# Side-chain swaps in an antibody Fv directed at a molybdopterin synthase sulfur carrier subunit

The surface covered by the binder combined several β-strands, bearing both aliphatic and charged side chains, with their neighbouring loops. It belonged to the molybdopterin synthase sulfur carrier subunit of an unclassified Chloroflexota bacterium. All structures and changes in binding described here were predicted computationally, and none was confirmed by measurement.

Target sequence: MSKLSSSNFTESANLILDKPLVAQRMEVEVAAGQRYIEVLKRFITKPGAAYVVLVDGVVVDQNEIIQPGVEIRCVPQIIGG

Starting antibody Fv: VH: QVQLVQSGAEVKKPGSSVKVSCKASGGSVSTNLVSWVRQAPGQGLEWMGWILHIIGYTNYAQKFQGRVIITADESSNTAYMELNSLKSEDTAVYYCAKRGKYKRDPNTPKPPERSLIWGQGTMVTVSS VL: DIVLTQTPLSLPVSLGDQASISCRSSQSLLYSSGYSNLHWYLQKPGQSPKLLIYKASNRASGVPDRFSGSGSGTDFTLKISRVEAEDLGVYFCSQDFRDYPLTFGAGTKLELK

A model of the two together, with the target as the first chain:
Amino acid sequence: MSKLSSSNFTESANLILDKPLVAQRMEVEVAAGQRYIEVLKRFITKPGAAYVVLVDGVVVDQNEIIQPGVEIRCVPQIIGG
Amino acid sequence: QVQLVQSGAEVKKPGSSVKVSCKASGGSVSTNLVSWVRQAPGQGLEWMGWILHIIGYTNYAQKFQGRVIITADESSNTAYMELNSLKSEDTAVYYCAKRGKYKRDPNTPKPPERSLIWGQGTMVTVSS
Amino acid sequence: DIVLTQTPLSLPVSLGDQASISCRSSQSLLYSSGYSNLHWYLQKPGQSPKLLIYKASNRASGVPDRFSGSGSGTDFTLKISRVEAEDLGVYFCSQDFRDYPLTFGAGTKLELK
């Protein structure tokens, strides 16, 4: 009786970024297991950009680890908070 | 565990308003999208709107725009839905819903279960 | 808005039958990661909805393995391999894709013949 055979694979998550944080709306597959901040700094390059990270409808700390299959959005904190 | 407890059933006259509360025990109403969904007797589910309180973001379904007000109070960890100018067609069970805590089955590789946690529902009856 | 169309709306069964319910989305729910944000719920009379399947094919905690979900993008299926009495009720799909409003299928009533 064999155990479930699985290939080791890097699970991924879904990053959605929009203006004004990036020049054009983009949807990108990103590897799970990284910290949100490490991934996001590759795409959001404007100095001093302020935003919250919304993951499947929940605000998360950017130092948390990206889980597989989640939807990651960044919501700007530019106007009125 | 996150639990959402809603205010009790209400009977209302046409033209009046109702305000339903949704208190969370566990998890924050301020840092979670809180949705309001209703279900008329024998009918399907209908989304009314959501709030993300921490950044002041609300979004209302077009059908309810101008009649619905969704708010939250962080100190009491309670969300509210107010529906104005009630009609008999507004007779329904009203639910609040938000994401629960992360749930993971360590025996299988799959995405975390962070689906909606629903309140018990509030029956609002609108009759003359 | 994303419209979810369920078929059938009523599904009469005998206990022990296999049941199959379809949900079709008006636009793709597929992310580049290969996940689709389509979920299945069961609602029994007087109760709030209970999650069965999330992200098309993942069983929620405590859901028996006779329930399975499949599909991707626009076409999704919920299957029950052998219907038990506790499975009777209304099944609906839902989506929470991107920044679209949360929407639901009209529901499929699973009922005894």

Binder residues carry the prefix H: (heavy chain) or L: (light chain), and target residues have none. Numbering is sequential along each chain and follows no antibody scheme.

In the starting model, CDR-H1 formed backbone hydrogen bonds with Gly57 and Val59, while CDR-H2 covered Val52, Leu54 and Val75. The light chain met a more polar area that included Asn14, Glu27, Glu71 and Arg73. Each mutant was built on and compared with the current lead, initially the starting design.

## L:Arg98 to Tyr

Introducing Tyr at L:Arg98 was predicted to lower binding. This CDR-L3 arginine had rested against Ile16, formed a salt bridge with Glu27 and hydrogen-bonded through its backbone to Glu71. The mutant could not be placed reliably, but losing the positive charge opposite Glu27 was a plausible cause.

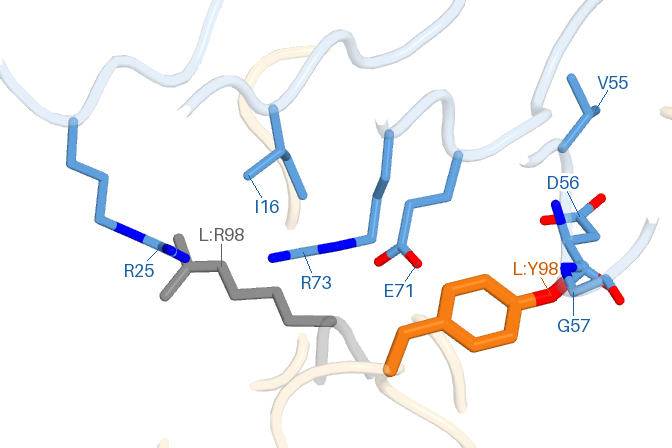
L:Arg98 to Tyr, with the old side chain in gray, the new in orange and target residues, including Ile16, Glu71 and Arg73, in blue. Throughout, dashed lines are the polar contacts of just the one model drawn; only those that persist from model to model count as bonds in the text.

## H:Leu52 to Tyr and L:Asp99 to Trp

Against the current lead, the mutant with H:Leu52 to Tyr and L:Asp99 to Trp was predicted to bind far more weakly. H:Leu52 in CDR-H2 had touched Leu54, and L:Asp99 in CDR-L3 had paired with Arg73. No dependable pose emerged, and either the added bulk or the lost charge could have been responsible.

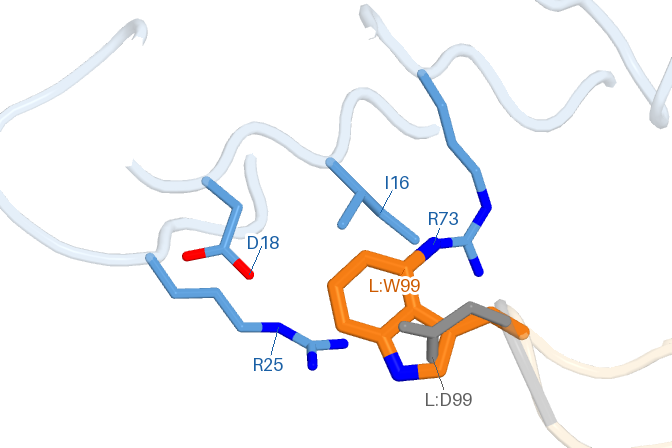
L:Asp99 to Trp, with Ile16, Asp18, Arg25 and Arg73.

## H:Arg99 to Phe and L:Ser33 to Asn

Relative to the current lead, H:Arg99 to Phe with L:Ser33 to Asn greatly weakened the predicted association. H:Arg99 in CDR-H3 had contacted Val58 and donated a hydrogen bond to the Asp56 backbone, which a phenyl ring cannot do. L:Ser33 in CDR-L1 had lain against Ser12 and hydrogen-bonded to Asn14. The new pose was uncertain, and the two effects could not be separated.

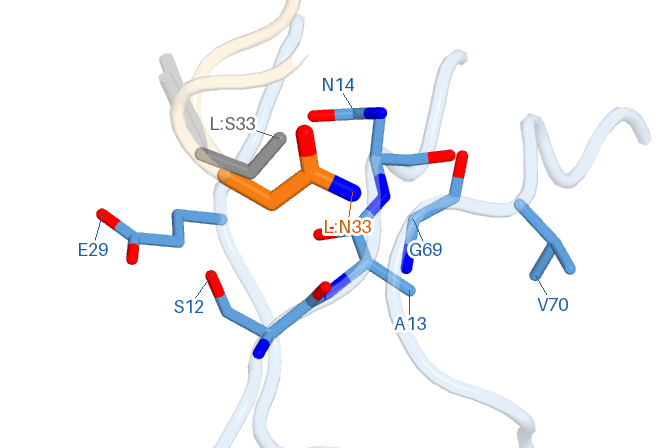
L:Ser33 to Asn, overlaid on the earlier design's pose, near Ser12, Asn14 and Glu29.

## H:Leu33 to His and L:Lys55 to His

Introducing His at both H:Leu33 and L:Lys55 was expected to lower binding sharply. H:Leu33 in CDR-H1 had bonded to Gly57, main chain to main chain, and L:Lys55 in CDR-L2 had hydrogen-bonded to the Gly69 backbone. Histidine may have lacked the reach of lysine or fitted poorly beside Gly57, but there was no trustworthy model to decide the matter.

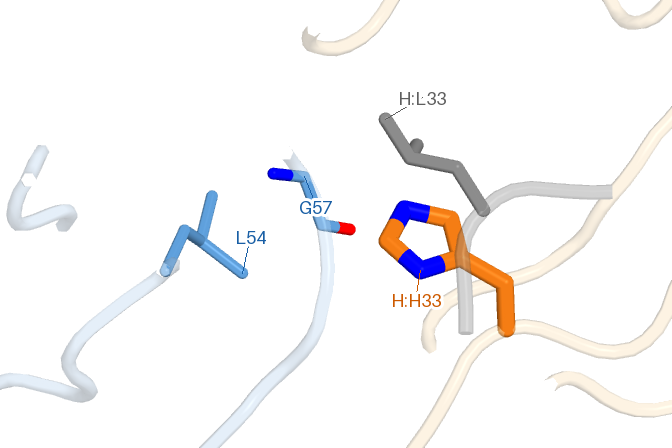
H:Leu33 to His, with Leu54 and Gly57.

## H:Leu33 to Arg and L:Asp99 to Gly

The mutant combining H:Leu33 to Arg and L:Asp99 to Gly was computed to bind much more weakly than the current lead. Its pose was unresolved. Glycine removed the carboxylate facing Arg73 and may have loosened CDR-L3, although the arginine introduced beside Gly57 could also have contributed.

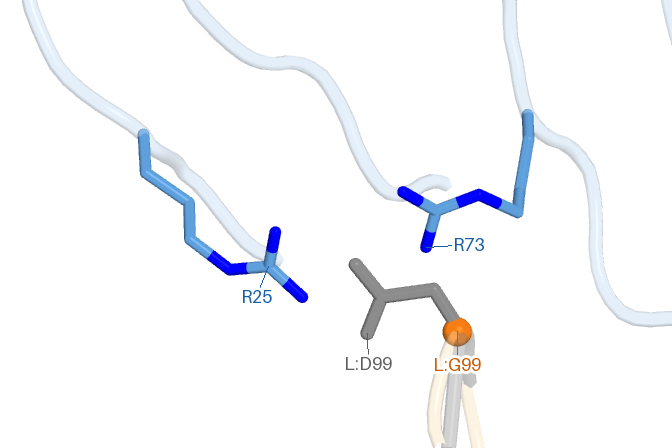
L:Asp99 to Gly, overlaid on the earlier design's pose, with Arg25 and Arg73.

## L:Ser33 to Asn

On its own, L:Ser33 to Asn greatly weakened the modelled association and left no convincing pose. The longer amide probably could not reproduce the fit of the serine hydroxyl against Asn14. This swap alone could therefore account for the earlier loss alongside H:Arg99 to Phe, leaving the effect of that phenylalanine unknown.

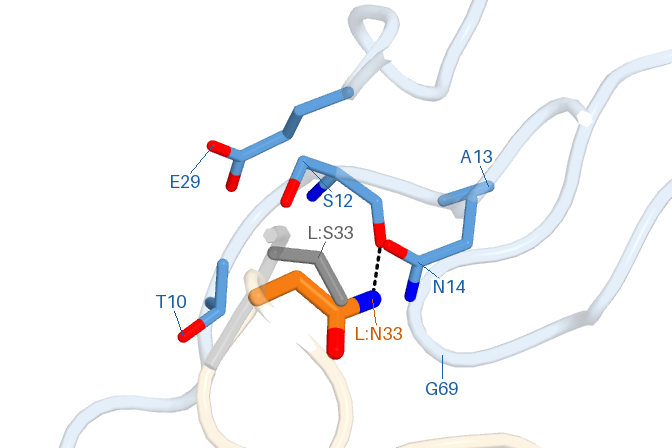
L:Ser33 to Asn, with Ser12, Ala13, Asn14 and Glu29.

## H:Pro111 to Tyr and L:Asp96 to Gln

Introducing H:Pro111 to Tyr with L:Asp96 to Gln was predicted to lower binding. H:Pro111 in CDR-H3 had only grazed Pro68 and Gly69, as L:Asp96 in CDR-L3 had grazed Glu71. Such marginal contacts did not explain the loss, and the mutant's placement was unreliable.

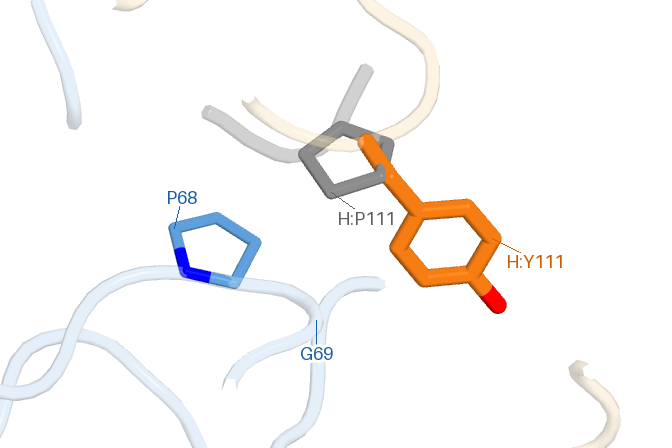
H:Pro111 to Tyr, with Pro68 and Gly69.

## H:Asn32 to Ser and H:Tyr57 to Ile

The mutant carrying H:Asn32 to Ser and H:Tyr57 to Ile was predicted to bind more tightly, and it became the current lead. In CDR-H1, serine kept the contact that asparagine had made with Val58. In CDR-H2, isoleucine brushed Val75, whereas tyrosine had lacked a stable partner. Elsewhere, H:Arg99 lost its hydrogen bond to Asp56. Smaller side chains may have settled more easily on this aliphatic surface, but neither swap could be credited alone.

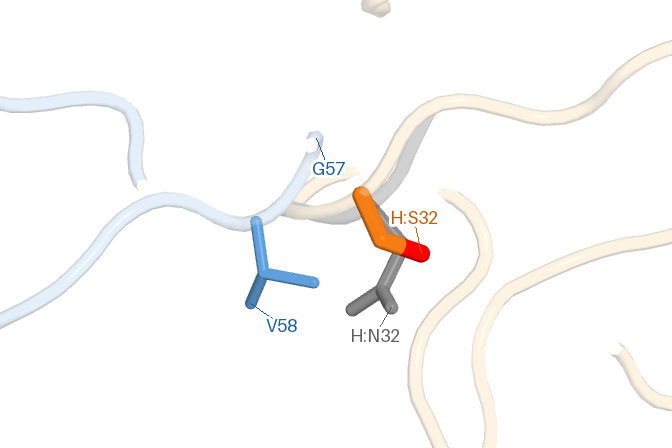
H:Asn32 to Ser, with Gly57 and Val58.

## H:Leu33 to Lys and H:Pro109 to Arg

Relative to the current lead, H:Leu33 to Lys with H:Pro109 to Arg left the predicted association about the same, and neither swap was kept. Lysine preserved the packing and backbone bond at Gly57, consistent with a main-chain role for this position. In CDR-H3, arginine turned a glancing contact with Glu11 into a salt bridge. That bridge either added little or was offset by the lysine.

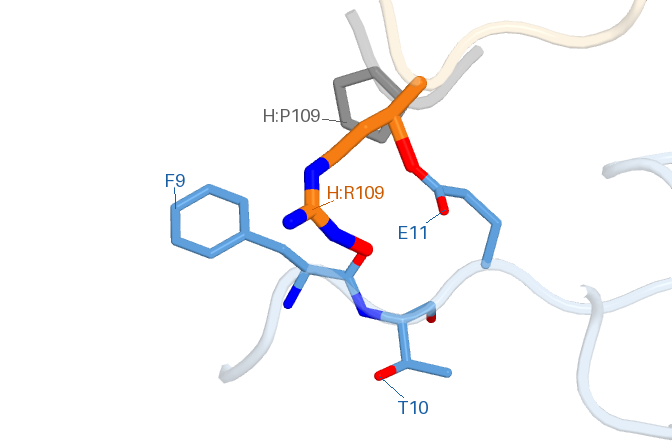
H:Pro109 to Arg, with Phe9, Thr10 and Glu11.

## H:Thr31 to Phe and H:Pro112 to Ile

Introducing H:Thr31 to Phe with H:Pro112 to Ile was expected to lower binding. In CDR-H1, phenylalanine retained the backbone bond to Val59 and added packing there. In CDR-H3, isoleucine kept the proline's contact with Gln67 but lost Val70, and L:Ser33 drew away from Ser12. The rigid proline may have helped seat the loop, although its swap was not isolated.

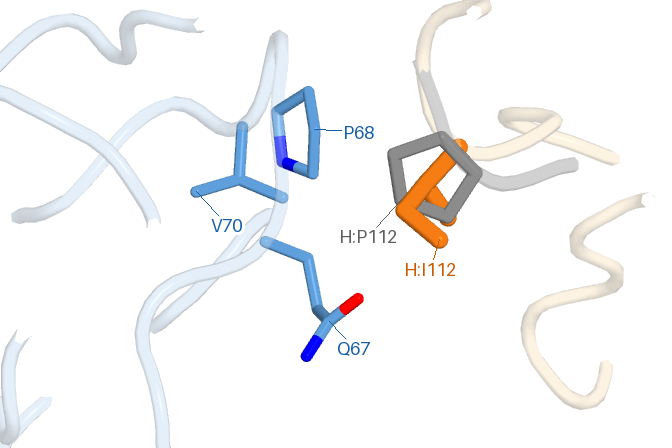
H:Pro112 to Ile, with Gln67, Pro68 and Val70.

## L:Tyr31 to Phe and L:Ser33 to Tyr

Against the current lead, the mutant with L:Tyr31 to Phe and L:Ser33 to Tyr was computed to bind more weakly. Phenylalanine still lay against Asn14 and Glu71 and also reached Ile16, but had no hydroxyl to bond to Glu71. L:Tyr33 packed more widely and bonded to the Gly69 and Val70 backbones in place of Asn14.

The pose shifted, bringing H:Tyr102 onto Val70 in place of H:Pro112 and letting H:Arg114 bond to the Val55 backbone. L:Asp99 lost a salt bridge with Arg25, while L:Arg98 lost a backbone bond to Arg73 and approached the like-charged Arg25. The new contacts apparently did not compensate for the disturbed polar network.

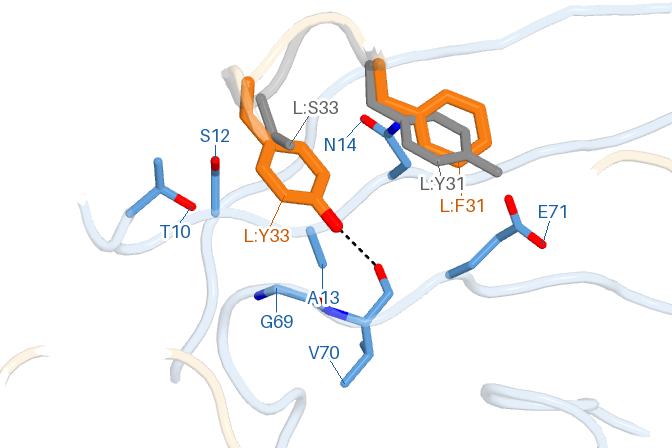
L:Tyr31 to Phe and L:Ser33 to Tyr, with Ser12, Asn14, Gly69, Val70 and Glu71.

## L:Ser33 to Asn in the H:Ser32, H:Ile57 background

Relative to the current lead, L:Ser33 to Asn again greatly weakened the predicted association. This time the model was interpretable: asparagine lay against Glu29, having given up the serine's packing with Ser12 and its hydrogen bonds to Asn14. L:Ser32 picked up a bond to Asn14, but L:Arg98 lost its backbone bond to Arg73. The neighbouring serine thus seemed an inadequate substitute.

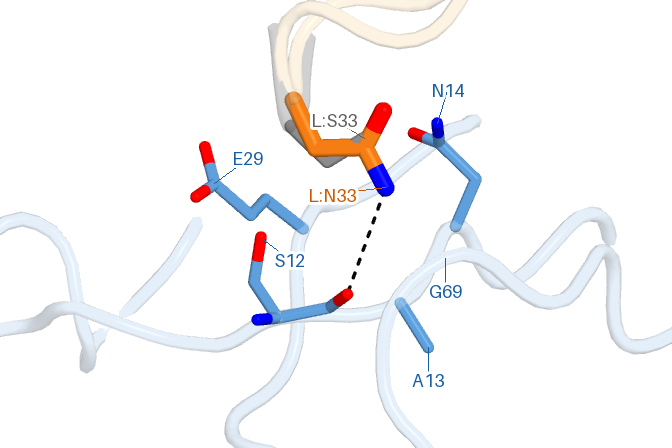
L:Ser33 to Asn, with Ser12, Asn14, Glu29 and Gly69.

## L:Asp96 to Tyr

Introducing Tyr at L:Asp96 was predicted to lower binding. A faint contact with Glu71 gave way to equally faint ones with Asp56 and Gly57, which did not explain the result. Since the mutant containing glutamine here had also fared worse, the aspartate may have supported the shape of CDR-L3.

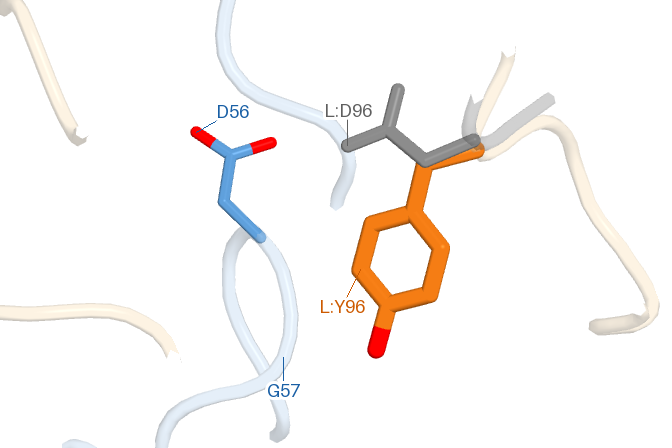
L:Asp96 to Tyr, with Asp56 and Gly57.

## L:Tyr31 to Asp and L:Ser32 to Gly

The mutant with L:Tyr31 to Asp and L:Ser32 to Gly was predicted to bind far more weakly than the current lead, and no credible pose was obtained. Aspartate removed the ring that had covered Asn14 and Glu71 and probably put a negative charge near that glutamate. L:Ser32 had only skimmed Asn14 and Glu29, but glycine could have made CDR-L1 more flexible.

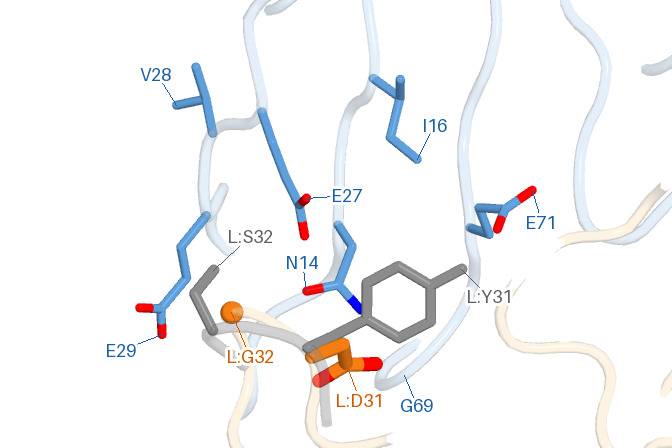
L:Tyr31 to Asp and L:Ser32 to Gly, overlaid on the earlier design's pose, with Asn14, Glu27, Glu29 and Glu71.

## L:Phe97 to Leu

Relative to the current lead, L:Phe97 to Leu weakened the modelled association. This CDR-L3 phenylalanine had scarcely reached Glu71, whereas leucine contacted Asp56 and made a backbone bond to Arg73. However, H:Pro112 lost Val70, L:Ser33 lost Ser12 and L:Arg98 lost its backbone bond to Glu71. The ring therefore probably helped position the surrounding loops.

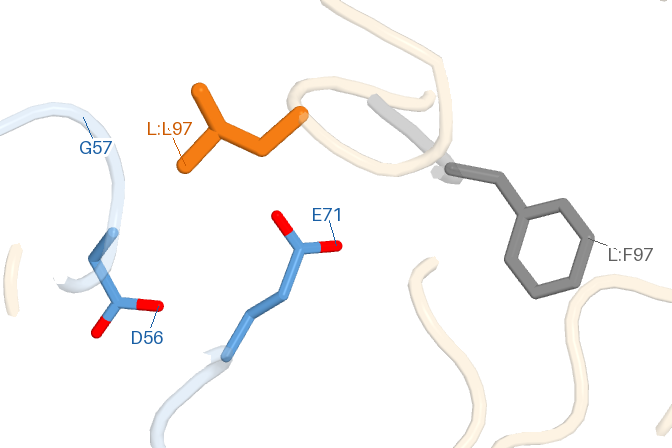
L:Phe97 to Leu, with the old binder overlaid on the new pose, near Asp56, Gly57 and Glu71.

## H:Arg99 to Pro and H:Tyr102 to His

Introducing H:Arg99 to Pro with H:Tyr102 to His was predicted to raise binding, and both swaps were carried forward. By this stage the arginine touched only Val58, whereas proline lay against both Gly57 and Val58. Histidine gave up the tyrosine's contact with Gln67 and found no lasting replacement. Proline may have stiffened the base of CDR-H3 in a suitable shape, but the gain could be assigned only to the pair.

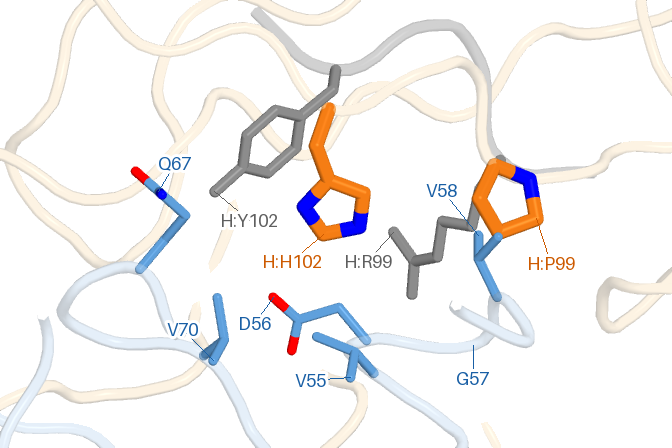
H:Arg99 to Pro and H:Tyr102 to His, with Asp56, Gly57, Val58 and Gln67.

## H:Gly100 to Leu

The H:Gly100 to Leu mutant was computed to bind more tightly than the current lead, which it replaced. Glycine had made no persistent contact, and leucine only brushed Val58. The larger changes lay further along CDR-H3, where H:Lys101 gained packing with Val58 and a salt bridge to Glu64, and H:His102 hydrogen-bonded to Asp56. L:Lys55 meanwhile lost a salt bridge to Asp56. Replacing the flexible glycine probably acted by orienting its neighbours toward the target.

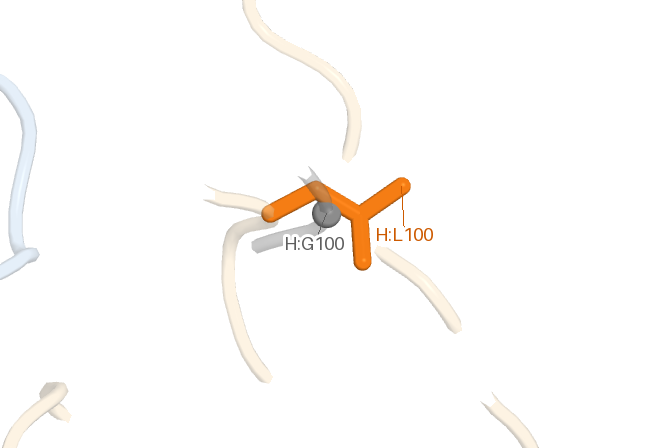
H:Gly100 to Leu, with no target residue near enough to be drawn.

## H:Pro111 to Gln

Relative to the current lead, H:Pro111 to Gln did not appreciably alter the predicted association and was not retained. Glutamine rested on Pro68, whereas proline had only lightly touched Pro68 and Gly69. The closer contact seemed to bring no net benefit.

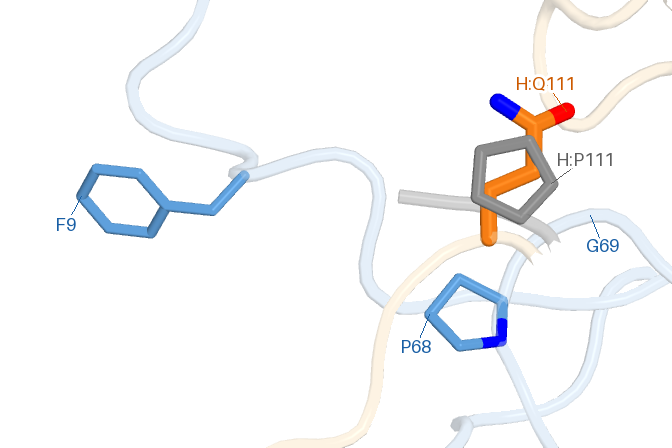
H:Pro111 to Gln, with Phe9, Pro68 and Gly69.

## The retained swaps and the preferences of the target

The best design carried H:Asn32 to Ser, H:Tyr57 to Ile, H:Arg99 to Pro, H:Gly100 to Leu and H:Tyr102 to His, with an unchanged light chain. It was predicted to bind far better than the starting design, and its interface was modelled with confidence.

Final design: VH: QVQLVQSGAEVKKPGSSVKVSCKASGGSVSTSLVSWVRQAPGQGLEWMGWILHIIGITNYAQKFQGRVIITADESSNTAYMELNSLKSEDTAVYYCAKPLKHKRDPNTPKPPERSLIWGQGTMVTVSS VL: DIVLTQTPLSLPVSLGDQASISCRSSQSLLYSSGYSNLHWYLQKPGQSPKLLIYKASNRASGVPDRFSGSGSGTDFTLKISRVEAEDLGVYFCSQDFRDYPLTFGAGTKLELK

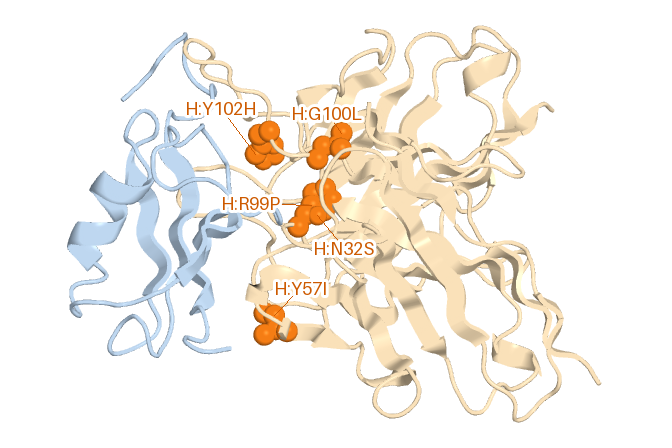
The whole final complex, with the target in pale blue, the binder in pale orange and side chains that differ from the start as orange spheres.

On the heavy chain, the predictions favored backbone pairing of H:Thr31 and H:Leu33 with Val59 and Gly57, and aliphatic side chains (H:Leu52, H:Ile55) over Val52, Leu54 and Val75. The gains came from the smaller H:Ser32 and H:Ile57 together, H:Pro99 and H:His102 together, and H:Leu100. The resulting CDR-H3 offered a positive charge to Glu64 and a hydrogen-bonding partner to Asp56, while H:Pro112 covered Gln67 and Val70.

On the light chain, the predictions favored a precise polar fit: the small hydroxyl of L:Ser33 at Asn14, the phenol of L:Tyr31 at Glu71, a long donor (L:Lys55) at Gly69, a positive L:Arg98 opposite Glu27 and a negative L:Asp99 opposite Arg25 and Arg73. Of these, only L:Ser33 and L:Arg98 were tested by single swaps. The predictions argued against enlarging L:Ser33, removing the paired charges, or replacing L:Asp96 and L:Phe97 merely because they hardly met the target. New contacts at a swapped residue were a poor guide to predicted binding when established ones were lost elsewhere.